# Reading a Strand-and-Helix Interface on an Anti-Sigma F Factor

One aspartate stands out on this target: it carries a negative charge on a helix face otherwise lined with valine, leucine and glycine. A binder has to cover the greasy surface and still live beside that charge. The target is the anti-sigma F factor from Thermomonosporaceae, possibly a single domain of it; anti-sigma factors hold sigma factors back from starting transcription. The binder is a minibinder of 80 residues.

Every structure and every outcome below comes from a structure prediction model; nothing has been measured in an assay.

Target sequence: MDMNFSLAVPGEAPTIPLVRRVVGDVLRGLGAGEDCVGDLLIALSEACTNAVQHGRGDYEVAGLVDGDSCHLRIMDWGRGASEASLTSDRGDLAESGRGIRIMRALVDEVTIDPATDRGTIVHLRKRLTWRDGAVIRRLDRRLTHSAG

Starting design: DERSEFLEALLKMFEKLAKEAKEYLKDFFKKRKKRDDDDDDDFHISVEYDLKGNFFIVIFTFKDKDGKEKTIKLRFDFDL

A model of the two together, with the target as the first chain:
Amino acid sequence: MDMNFSLAVPGEAPTIPLVRRVVGDVLRGLGAGEDCVGDLLIALSEACTNAVQHGRGDYEVAGLVDGDSCHLRIMDWGRGASEASLTSDRGDLAESGRGIRIMRALVDEVTIDPATDRGTIVHLRKRLTWRDGAVIRRLDRRLTHSAG
Amino acid sequence: DERSEFLEALLKMFEKLAKEAKEYLKDFFKKRKKRDDDDDDDFHISVEYDLKGNFFIVIFTFKDKDGKEKTIKLRFDFDL
Repeated sequence: MDMNFSLAVPGEAPTIPLVRRVVGDVLRGLGAGEDCVGDLLIALSEACTNAVQHGRGDYEVAGLVDGDSCHLRIMDWGRGASEASLTSDRGDLAESGRGIRIMRALVDEVTIDPATDRGTIVHLRKRLTWRDGAVIRRLDRRLTHSAG
Repeated sequence: DERSEFLEALLKMFEKLAKEAKEYLKDFFKKRKKRDDDDDDDFHISVEYDLKGNFFIVIFTFKDKDGKEKTIKLRFDFDL
């Protein structure tokens, strides 16, 4: 019924289009409609950009598809956050505000939490539409109807 | 058999992911060094799965601009 995926990703800007392709292919492979996937991937790209700009080292993208919605969590470890936040507050605040506005325009829920371990967690939630014959719907129907 | 079709669809999805990732990473790293365009020694994909545990693990391994090995690990869990 529920499907989870997670990616551990090097914190380098060129990995962002690859993450977008991987998440997009997973969602489309499950049968999610193109419009909702497109919106979600744009929001994902903004969140990954924040993770690369504000974090250090790797970042993680975790997804959960829970029947009708996709939840994405983009988690970074800002190991140099105290130094980075001191020097980058002036420029990064303007860019972060623009990215957050884009995310909120495209998905149903955005939360941004400062993690206690000096990281940041961005949570995105988008209700999905499904194509006819979607894999997750066929699988759920088999689990419901087939006793074995 | 319907279960076999599902597993085949998942494997085809991961094969597509592998091909797209390979093409992207080749383009991204082409400026670092002249590489044989037909060789993908710098890029490896492994797929591991367990039907009892209901998971797939896909690991994309590549070399970055400094020649260091990097990985992107995709874990996919499902309930059959």

The aspartate is Asp25 of the target. Around it the site has three parts: an edge strand (Asp2 to Pro10), a helical stretch (Pro14 to Leu30) and a later helix (Val135 to Arg142).

The starting binder meets them with two elements. In its strand 3, Lys73, Arg75 and Asp77 hydrogen-bond through their own backbones to the backbones of target Ala8, Ser6 and Asn4, while Lys70, Ile72, Leu74, Phe76 and Phe78 lay side chains against the target. Its helix 1 runs from Glu2, which forms a salt bridge with target Arg142, past Phe6, Met13 and Leu17 to Tyr24, whose side chain hydrogen-bonds to the backbone of target Pro14.

Each variant below is built on the current lead, the best design so far, which at first is the starting design.

## 1. Glu20→Asp

Glu20, in binder helix 1, sits close to target Asp25, negative beside negative. The edit keeps the charge and shortens the side chain.

The variant is computed to be favorable, and Asp20 enters the current lead. Asp20 now rests against Asp25, and binder Ala9 gains contact with target Val135. The like charges are still neighbors, so the contacts do not clearly explain the gain.

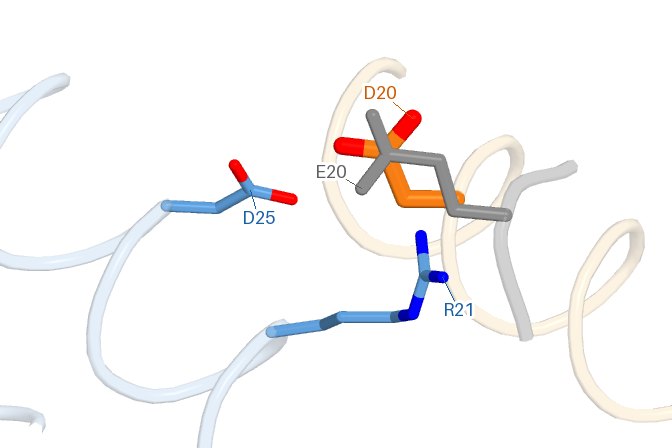
Glu20→Asp near target Arg21 and Asp25, with the old side chain in gray, the new one in orange and the target's residues in blue. These views use one predicted model apiece and draw its polar contacts as dashes; the discussion ignores those that don't recur across predictions.

## 2. Glu2→Gln + Ile72→Tyr

In the current lead, Glu2 at the start of helix 1 lies against target Arg142. Ile72, in strand 3, nestles among target Val9, Pro10 and Leu18.

Together, the edits are computed to be strongly unfavorable, so the lead stands. The model no longer settles on a trustworthy docking, and no new contacts can be read. Glutamine gives up the charge that suits Arg142 and tyrosine brings bulk to a nonpolar site; either could plausibly contribute, and the pair cannot separate them.

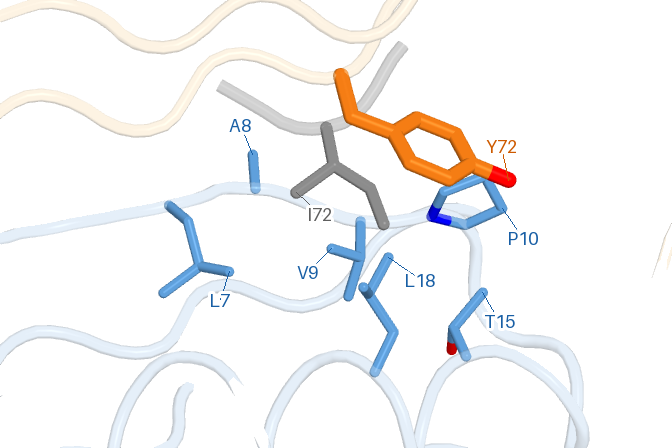
Ile72→Tyr with target Leu7, Ala8, Val9, Pro10, Thr15 and Leu18.

## 3. Asp1→Met + Leu17→Glu

Asp1, in the loop before helix 1, has no steady contact with the target. Leu17, midway along the helix, touches target Val22 and Asp25.

This variant, too, is computed to be strongly unfavorable, and it is set aside. Again the docking is not confidently predicted. A likely reason is that Glu17 places a negative charge near Asp25, although Met1 changed at the same time.

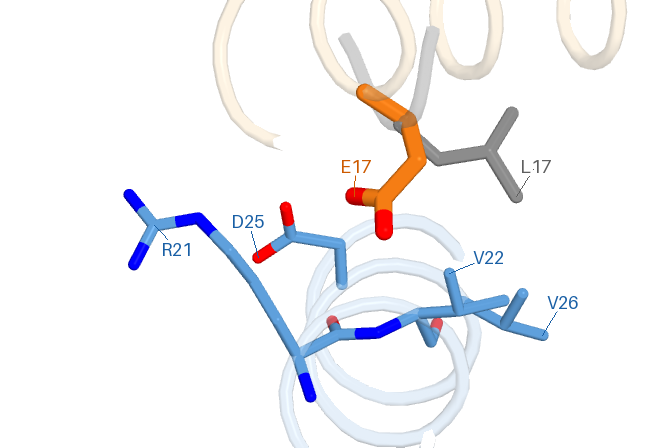
Leu17→Glu with target Arg21, Val22, Asp25 and Val26.

## 4. Leu17→Tyr + Leu74→Met

Leu17 again starts from Val22 and Asp25 of the target. Leu74, in strand 3, leans on target Leu7.

The pair is computed to be neither favorable nor unfavorable, about level with the current lead, which stays unchanged. Tyr17 hydrogen-bonds to Asp25 but loses Val22; Met74 keeps Leu7 and reaches Val22. Tyrosine can offer both an aromatic surface and a polar group, which may be why it is tolerated beside Asp25.

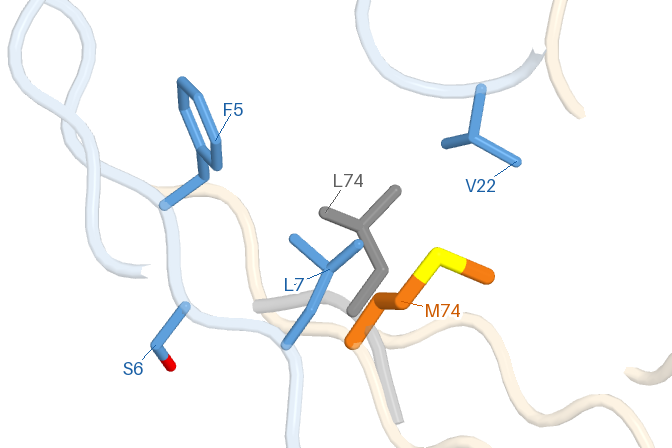
Leu74→Met with target Phe5, Ser6, Leu7 and Val22.

## 5. Ala21→Gln

Ala21, on helix 1, only grazes target Leu18. This edit is made alone.

It is computed to be unfavorable, and alanine stays. Yet Gln21 touches Leu18, Arg21 and Val22 and hydrogen-bonds to Asp25. Meanwhile, Tyr24 loses its hydrogen bond to the backbone of Pro14, and Phe6 and Ala9 each lose a contact. Perhaps the larger side chain disturbs its neighbors; the added contacts alone would have suggested the opposite result.

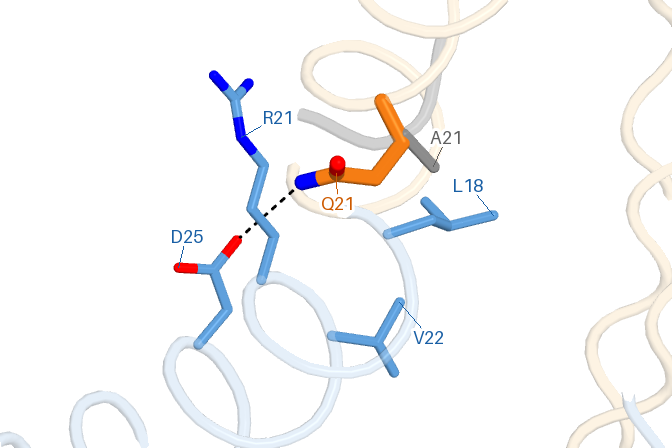
Ala21→Gln with target Leu18, Arg21, Val22 and Asp25.

## 6. Leu74→Tyr

Leu74 faces target Leu7 from strand 3. It is the only residue changed here.

The model loses confidence in the docking, and the edit is computed to be strongly unfavorable. Leucine remains in the lead. With nothing else altered, the effect belongs to this position: tyrosine is probably too bulky, too polar, or both, for the nonpolar surroundings.

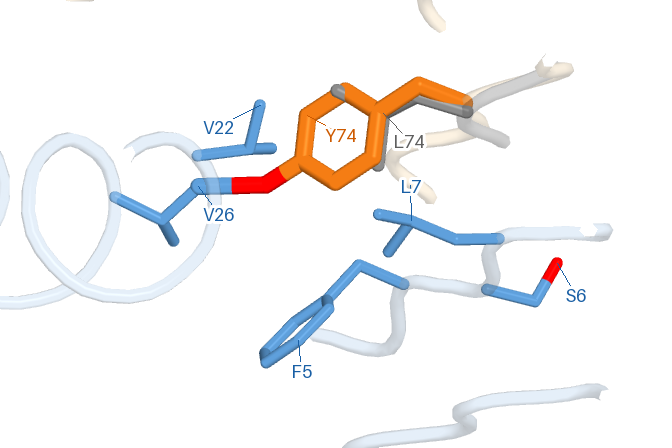
Leu74→Tyr with target Phe5, Ser6, Leu7, Val22 and Val26.

## 7. Leu17→Gln + Ile72→Val

Leu17 contacts target Val22 and Asp25, and Ile72 contacts Val9, Pro10 and Leu18.

Computed to be strongly unfavorable, the variant leaves the lead as it was, and its docking cannot be read with confidence. Gln17 is polar where leucine was greasy, and Val72 is smaller than isoleucine. Either change may cost nonpolar contact, but their shares are unknown.

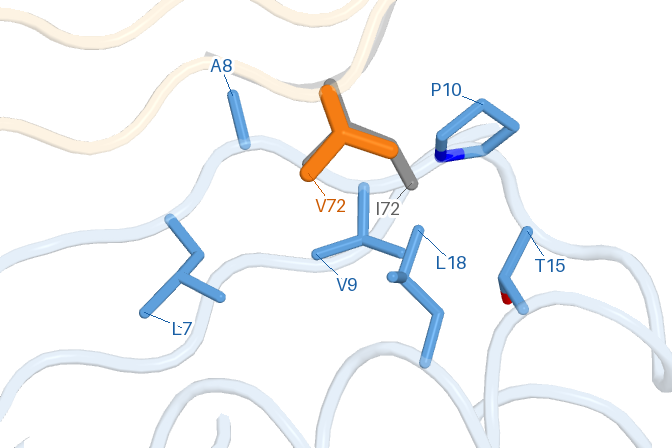
Ile72→Val with target Leu7, Ala8, Val9, Pro10, Thr15 and Leu18.

## 8. Ala21→Asn + Asp79→Ser

Ala21 lies at the margin of target Leu18. Asp79, near the end of strand 3, pairs backbone to backbone with target Asp2.

The two edits are computed to be unfavorable together, and neither is kept. Asn21 makes fuller contact with Leu18, and Ser79 retains the backbone hydrogen bond, but Phe6 loses Met3 and Ile72 loses Val9. Asn21 may be the costly half, since Gln21 is also unfavorable on its own, but this pair does not prove it.

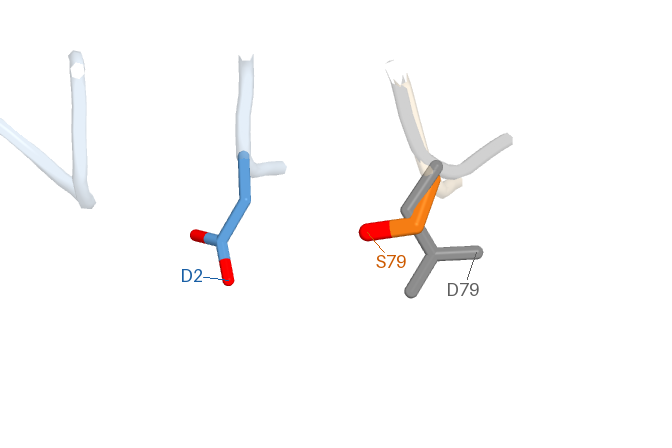
Asp79→Ser with target Asp2.

## 9. Glu2→Asp + Leu10→Phe

Glu2 touches target Arg142. Leu10, two turns further along helix 1, has no steady target contact.

The variant is computed to be favorable, and both edits are carried forward. Asp2 forms a salt bridge with Arg142, as its negative charge would allow. Phe10 still has no steady partner on the target, so its share of the gain is unclear.

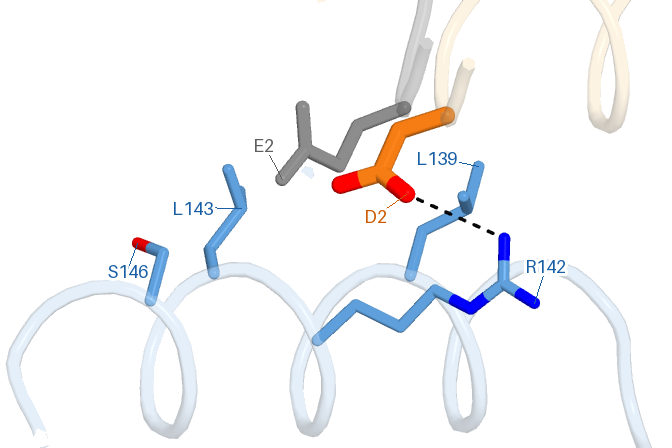
Glu2→Asp with target Leu139, Arg142, Leu143 and Ser146.

## 10. Met13→Phe + Leu74→Ile

Met13, on helix 1, lies over target Val26 and Gly29, while Leu74 meets Leu7.

The combination is computed to be unfavorable, so methionine and leucine stay. Phe13 moves onto Asp25 and Val26 and leaves Gly29; Ile74 touches both Leu7 and Val22. Elsewhere, Glu5 loses its salt bridge with target Arg138. The bulk of Phe13 may be a poor fit here, but Ile74 could share the blame.

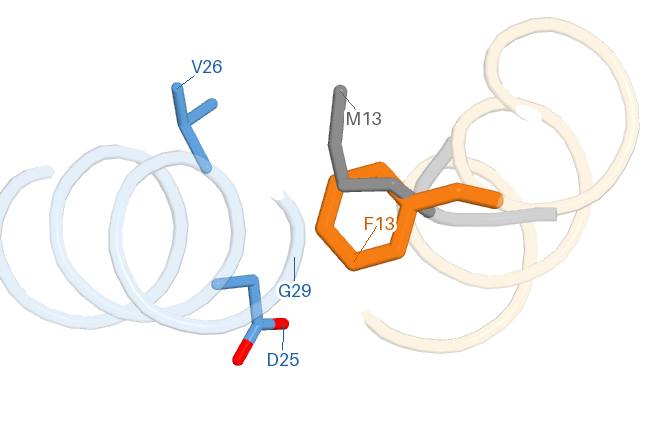
Met13→Phe with target Asp25, Val26 and Gly29.

## 11. Phe28→Gln + Asp79→Asn

Phe28, toward the end of helix 1, rests on target Pro14. Asp79 shares a backbone hydrogen bond with Asp2.

Both edits join the lead, because the variant is computed to be favorable. Gln28 keeps Pro14; Asn79 keeps the backbone bond and also touches Asp2 with its side chain. Phe10 now reaches Val26 and Gly29. Removing a negative charge beside Asp2 may help. Ser79 removes it too, but was tried only alongside Asn21.

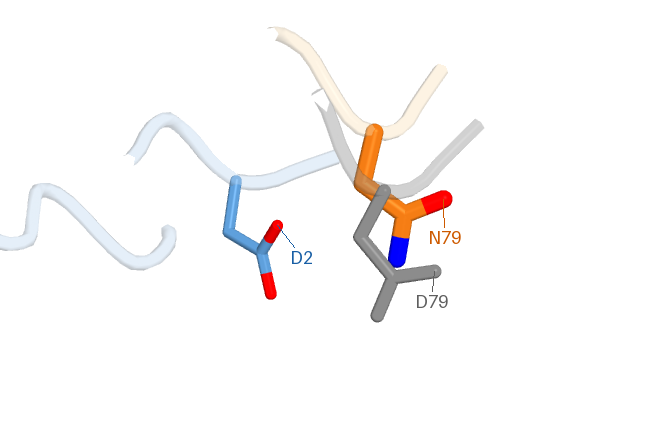
Asp79→Asn with target Asp2.

## 12. Met13→Ile + Lys73→Ile + Asp77→Glu

In the current lead, Met13 touches target Asp25 and Val26. In strand 3, Lys73 and Asp77 hold the backbones of Ala8 and Asn4 through their own backbones.

The trio is computed to be favorable and replaces the lead. Ile13 sits against Gly29, and both strand hydrogen bonds persist. Tyr24 regains Leu18 and Ile72 regains Val9. Compact, nonpolar Ile13 may suit the space beside glycine, but three edits arrive together and none can claim the gain.

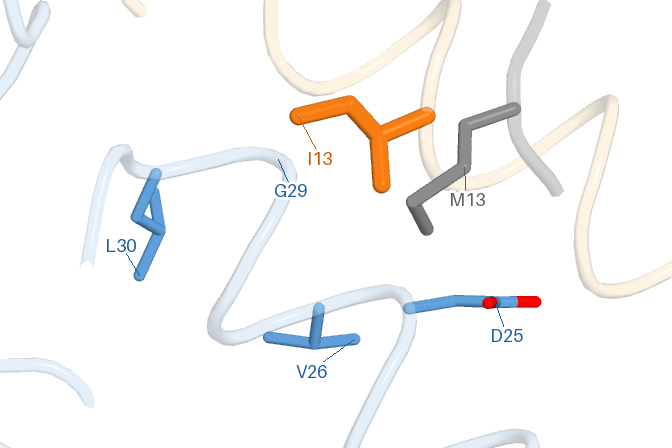
Met13→Ile with target Asp25, Val26, Gly29 and Leu30.

## 13. Phe43→Tyr + His44→Thr + Ile72→Tyr

Phe43 and His44 lie in strand 1, without steady target contact. Ile72 holds Val9, Pro10 and Leu18.

This variant is computed to be strongly unfavorable; the lead is untouched. Tyr72 reaches Pro10, Thr15 and Leu18 but gives up Val9, and Phe10 loses Val26. Tyrosine's size and polarity may be a poor match for Ile72's site, though the strand 1 edits are not excluded.

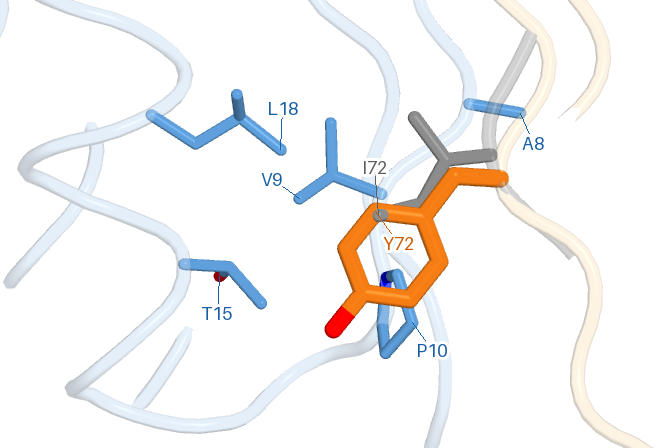
Ile72→Tyr with target Ala8, Val9, Pro10, Thr15 and Leu18.

## 14. Phe6→Ala + Tyr24→His + Phe76→Gly

Three aromatic residues change. Phe6 covers target Met1, Leu30, Val135 and Leu139; Tyr24 hydrogen-bonds to the backbone of Pro14 and touches Pro14 and Leu18; Phe76 fills the space by Phe5, Val22 and Val26.

The result is computed to be strongly unfavorable, and none is kept. Ala6 and Gly76 retain only marginal contacts, while His24 moves to Pro17, Leu18 and Arg21. Lost nonpolar surface is the likely reason, without a way to divide it among the three.

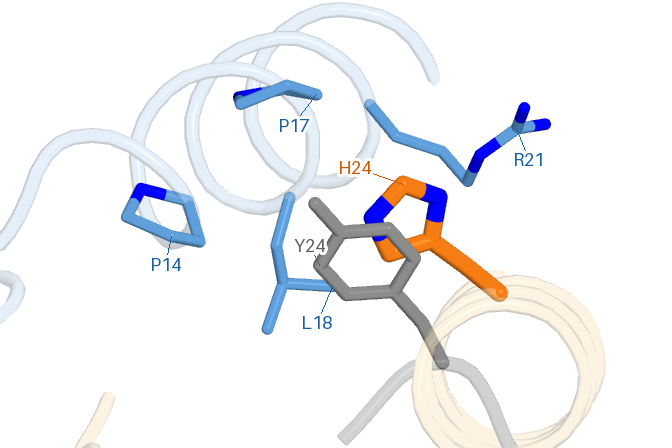
Tyr24→His with target Pro14, Pro17, Leu18 and Arg21.

## 15. Lys22→Ile + Tyr24→His + Asp37→Glu

Lys22, on helix 1, and Asp37, in a loop, have no steady target contact. Tyr24 holds Pro14 and Leu18.

Once more the variant is computed to be strongly unfavorable, and the lead holds. His24 keeps the hydrogen bond to the backbone of Pro14 but rests on Pro17 and Leu18 instead of Pro14 itself. Histidine's smaller ring may cover this patch less well, though the other edits cloud the reading.

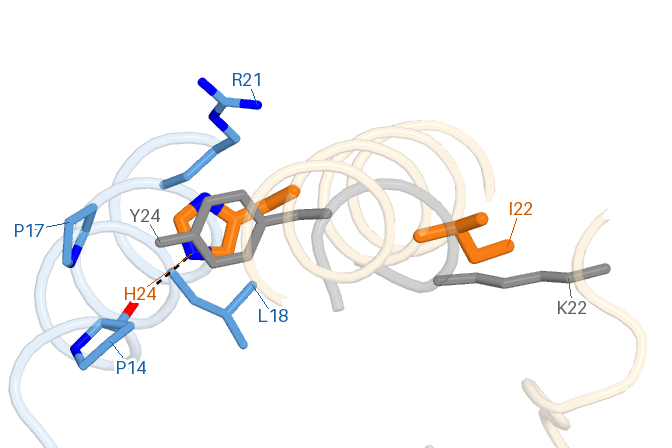
Tyr24→His and Lys22→Ile with target Pro14, Pro17, Leu18 and Arg21.

## 16. Tyr24→His + Phe78→Ile

Tyr24 contacts Pro14 and Leu18, and Phe78, late in strand 3, covers target Met3.

Here as well the pair is computed to be strongly unfavorable and is dropped. His24 loses the hydrogen bond to Pro14 and shifts to Pro17 and Leu18. Ile78 still meets Met3. The weaker hold on Pro14 is a plausible cause, but Ile78 may contribute.

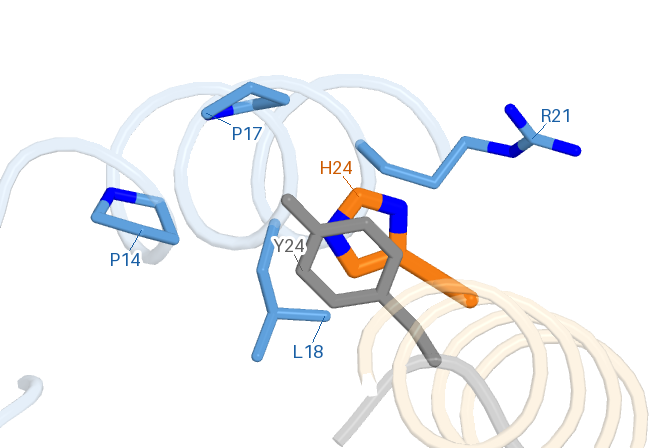
Tyr24→His with target Pro14, Pro17, Leu18 and Arg21.

## 17. Lys68→Asn + Phe78→Ile

Lys68, at the start of strand 3, has no steady target contact; Phe78 lies over Met3.

The lead survives again, as this variant is computed to be strongly unfavorable. Ile78 keeps Met3, Asn68 gains nothing, and Phe10 loses Val26. These contacts do not account for so large a drop. Loss of the aromatic ring at position 78 is one possibility.

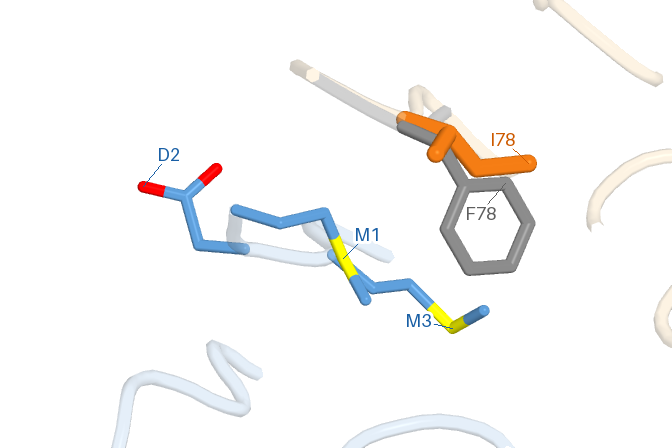
Phe78→Ile with target Met1, Asp2 and Met3.

## 18. Phe6→Tyr + Tyr24→Gln

Phe6 spans Met1, Leu30, Val135 and Leu139, while Tyr24 holds Pro14 and Leu18.

Strongly unfavorable is the computed outcome, and both old residues stay. Tyr6 keeps Met1 and Leu139, adds Leu143, and loses Leu30 and Val135. Gln24 loses its hydrogen bond to Pro14 and sits on Pro17 and Leu18. Added polarity at position 6 and a lost aromatic ring at 24 could each matter.

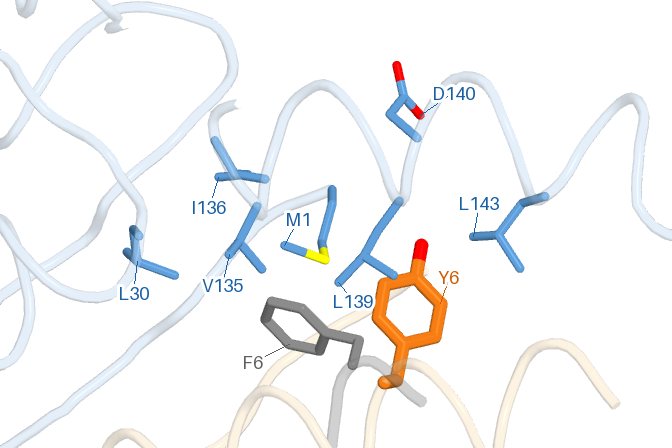
Phe6→Tyr with target Met1, Leu30, Val135, Ile136, Leu139, Asp140 and Leu143.

## 19. Tyr24→His + Val58→Leu

Tyr24 makes its usual contacts with Pro14 and Leu18. Val58, in strand 2, has no steady target contact.

The variant is computed to be strongly unfavorable and is not adopted. His24 keeps the hydrogen bond to Pro14's backbone, yet its side chain rests on Pro17 and Leu18. Keeping that bond is evidently not enough in the predictions; the smaller ring may be part of the reason, with Leu58 a remaining doubt.

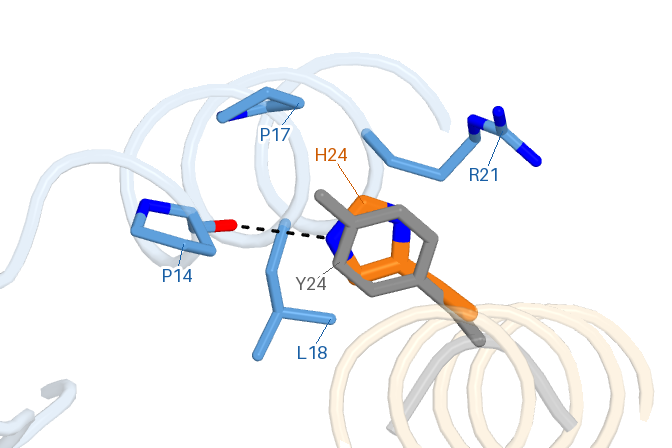
Tyr24→His with target Pro14, Pro17, Leu18 and Arg21.

## The best design

The overall best is the lead set by variant 12. It carries Glu2→Asp, Leu10→Phe, Met13→Ile, Glu20→Asp, Phe28→Gln, Lys73→Ile, Asp77→Glu and Asp79→Asn, and is computed to be strongly favorable relative to the starting design.

Final design: DDRSEFLEAFLKIFEKLAKDAKEYLKDQFKKRKKRDDDDDDDFHISVEYDLKGNFFIVIFTFKDKDGKEKTIILRFEFNL

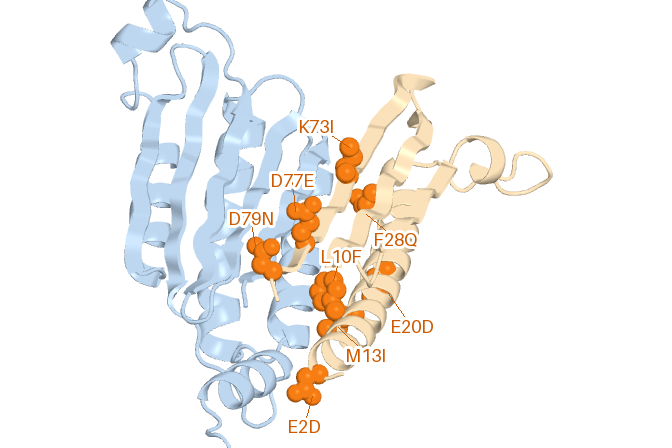
The whole final complex, with the target in pale blue, the binder in pale orange and the side chains that differ from the start as orange spheres.

## What this target wants from a binder

The predictions favor a strand that pairs with the target's edge strand. Binder positions 73, 75, 77 and 79 do this through their backbones, so their side chains have some freedom: Ile73, Glu77 and Asn79 all sit in the best design.

The alternate positions need nonpolar side chains. Leu74 has the clearest case, since tyrosine alone is strongly unfavorable there, while methionine is tolerated alongside Tyr17. Ile72 is best left alone: valine and tyrosine appear only in strongly unfavorable variants, though never by themselves. Phe76 and Phe78 also look worth keeping, with the same reservation.

Along the helix, the predictions favor an acid at position 2 to meet Arg142, phenylalanine at 6 for the Val135 and Leu139 patch, and compact isoleucine at 13 beside Gly29. Position 17 suits leucine; tyrosine is tolerated, while the variants with glutamate or glutamine fail. Position 21 should stay small, because glutamine alone is unfavorable despite its extra contacts. Tyr24 deserves protection: all five variants that replace it are strongly unfavorable, though each carries another edit. Gln28 keeps contact with Pro14.

What to avoid, then, is added polarity or bulk in the nonpolar strand positions, a new negative charge at position 17 near Asp25, and the loss of Tyr24. Asp20 shows that an acid near Asp25 is not always penalized, so position matters as much as charge. More contacts do not guarantee a better prediction, and edits tested together leave their separate effects open.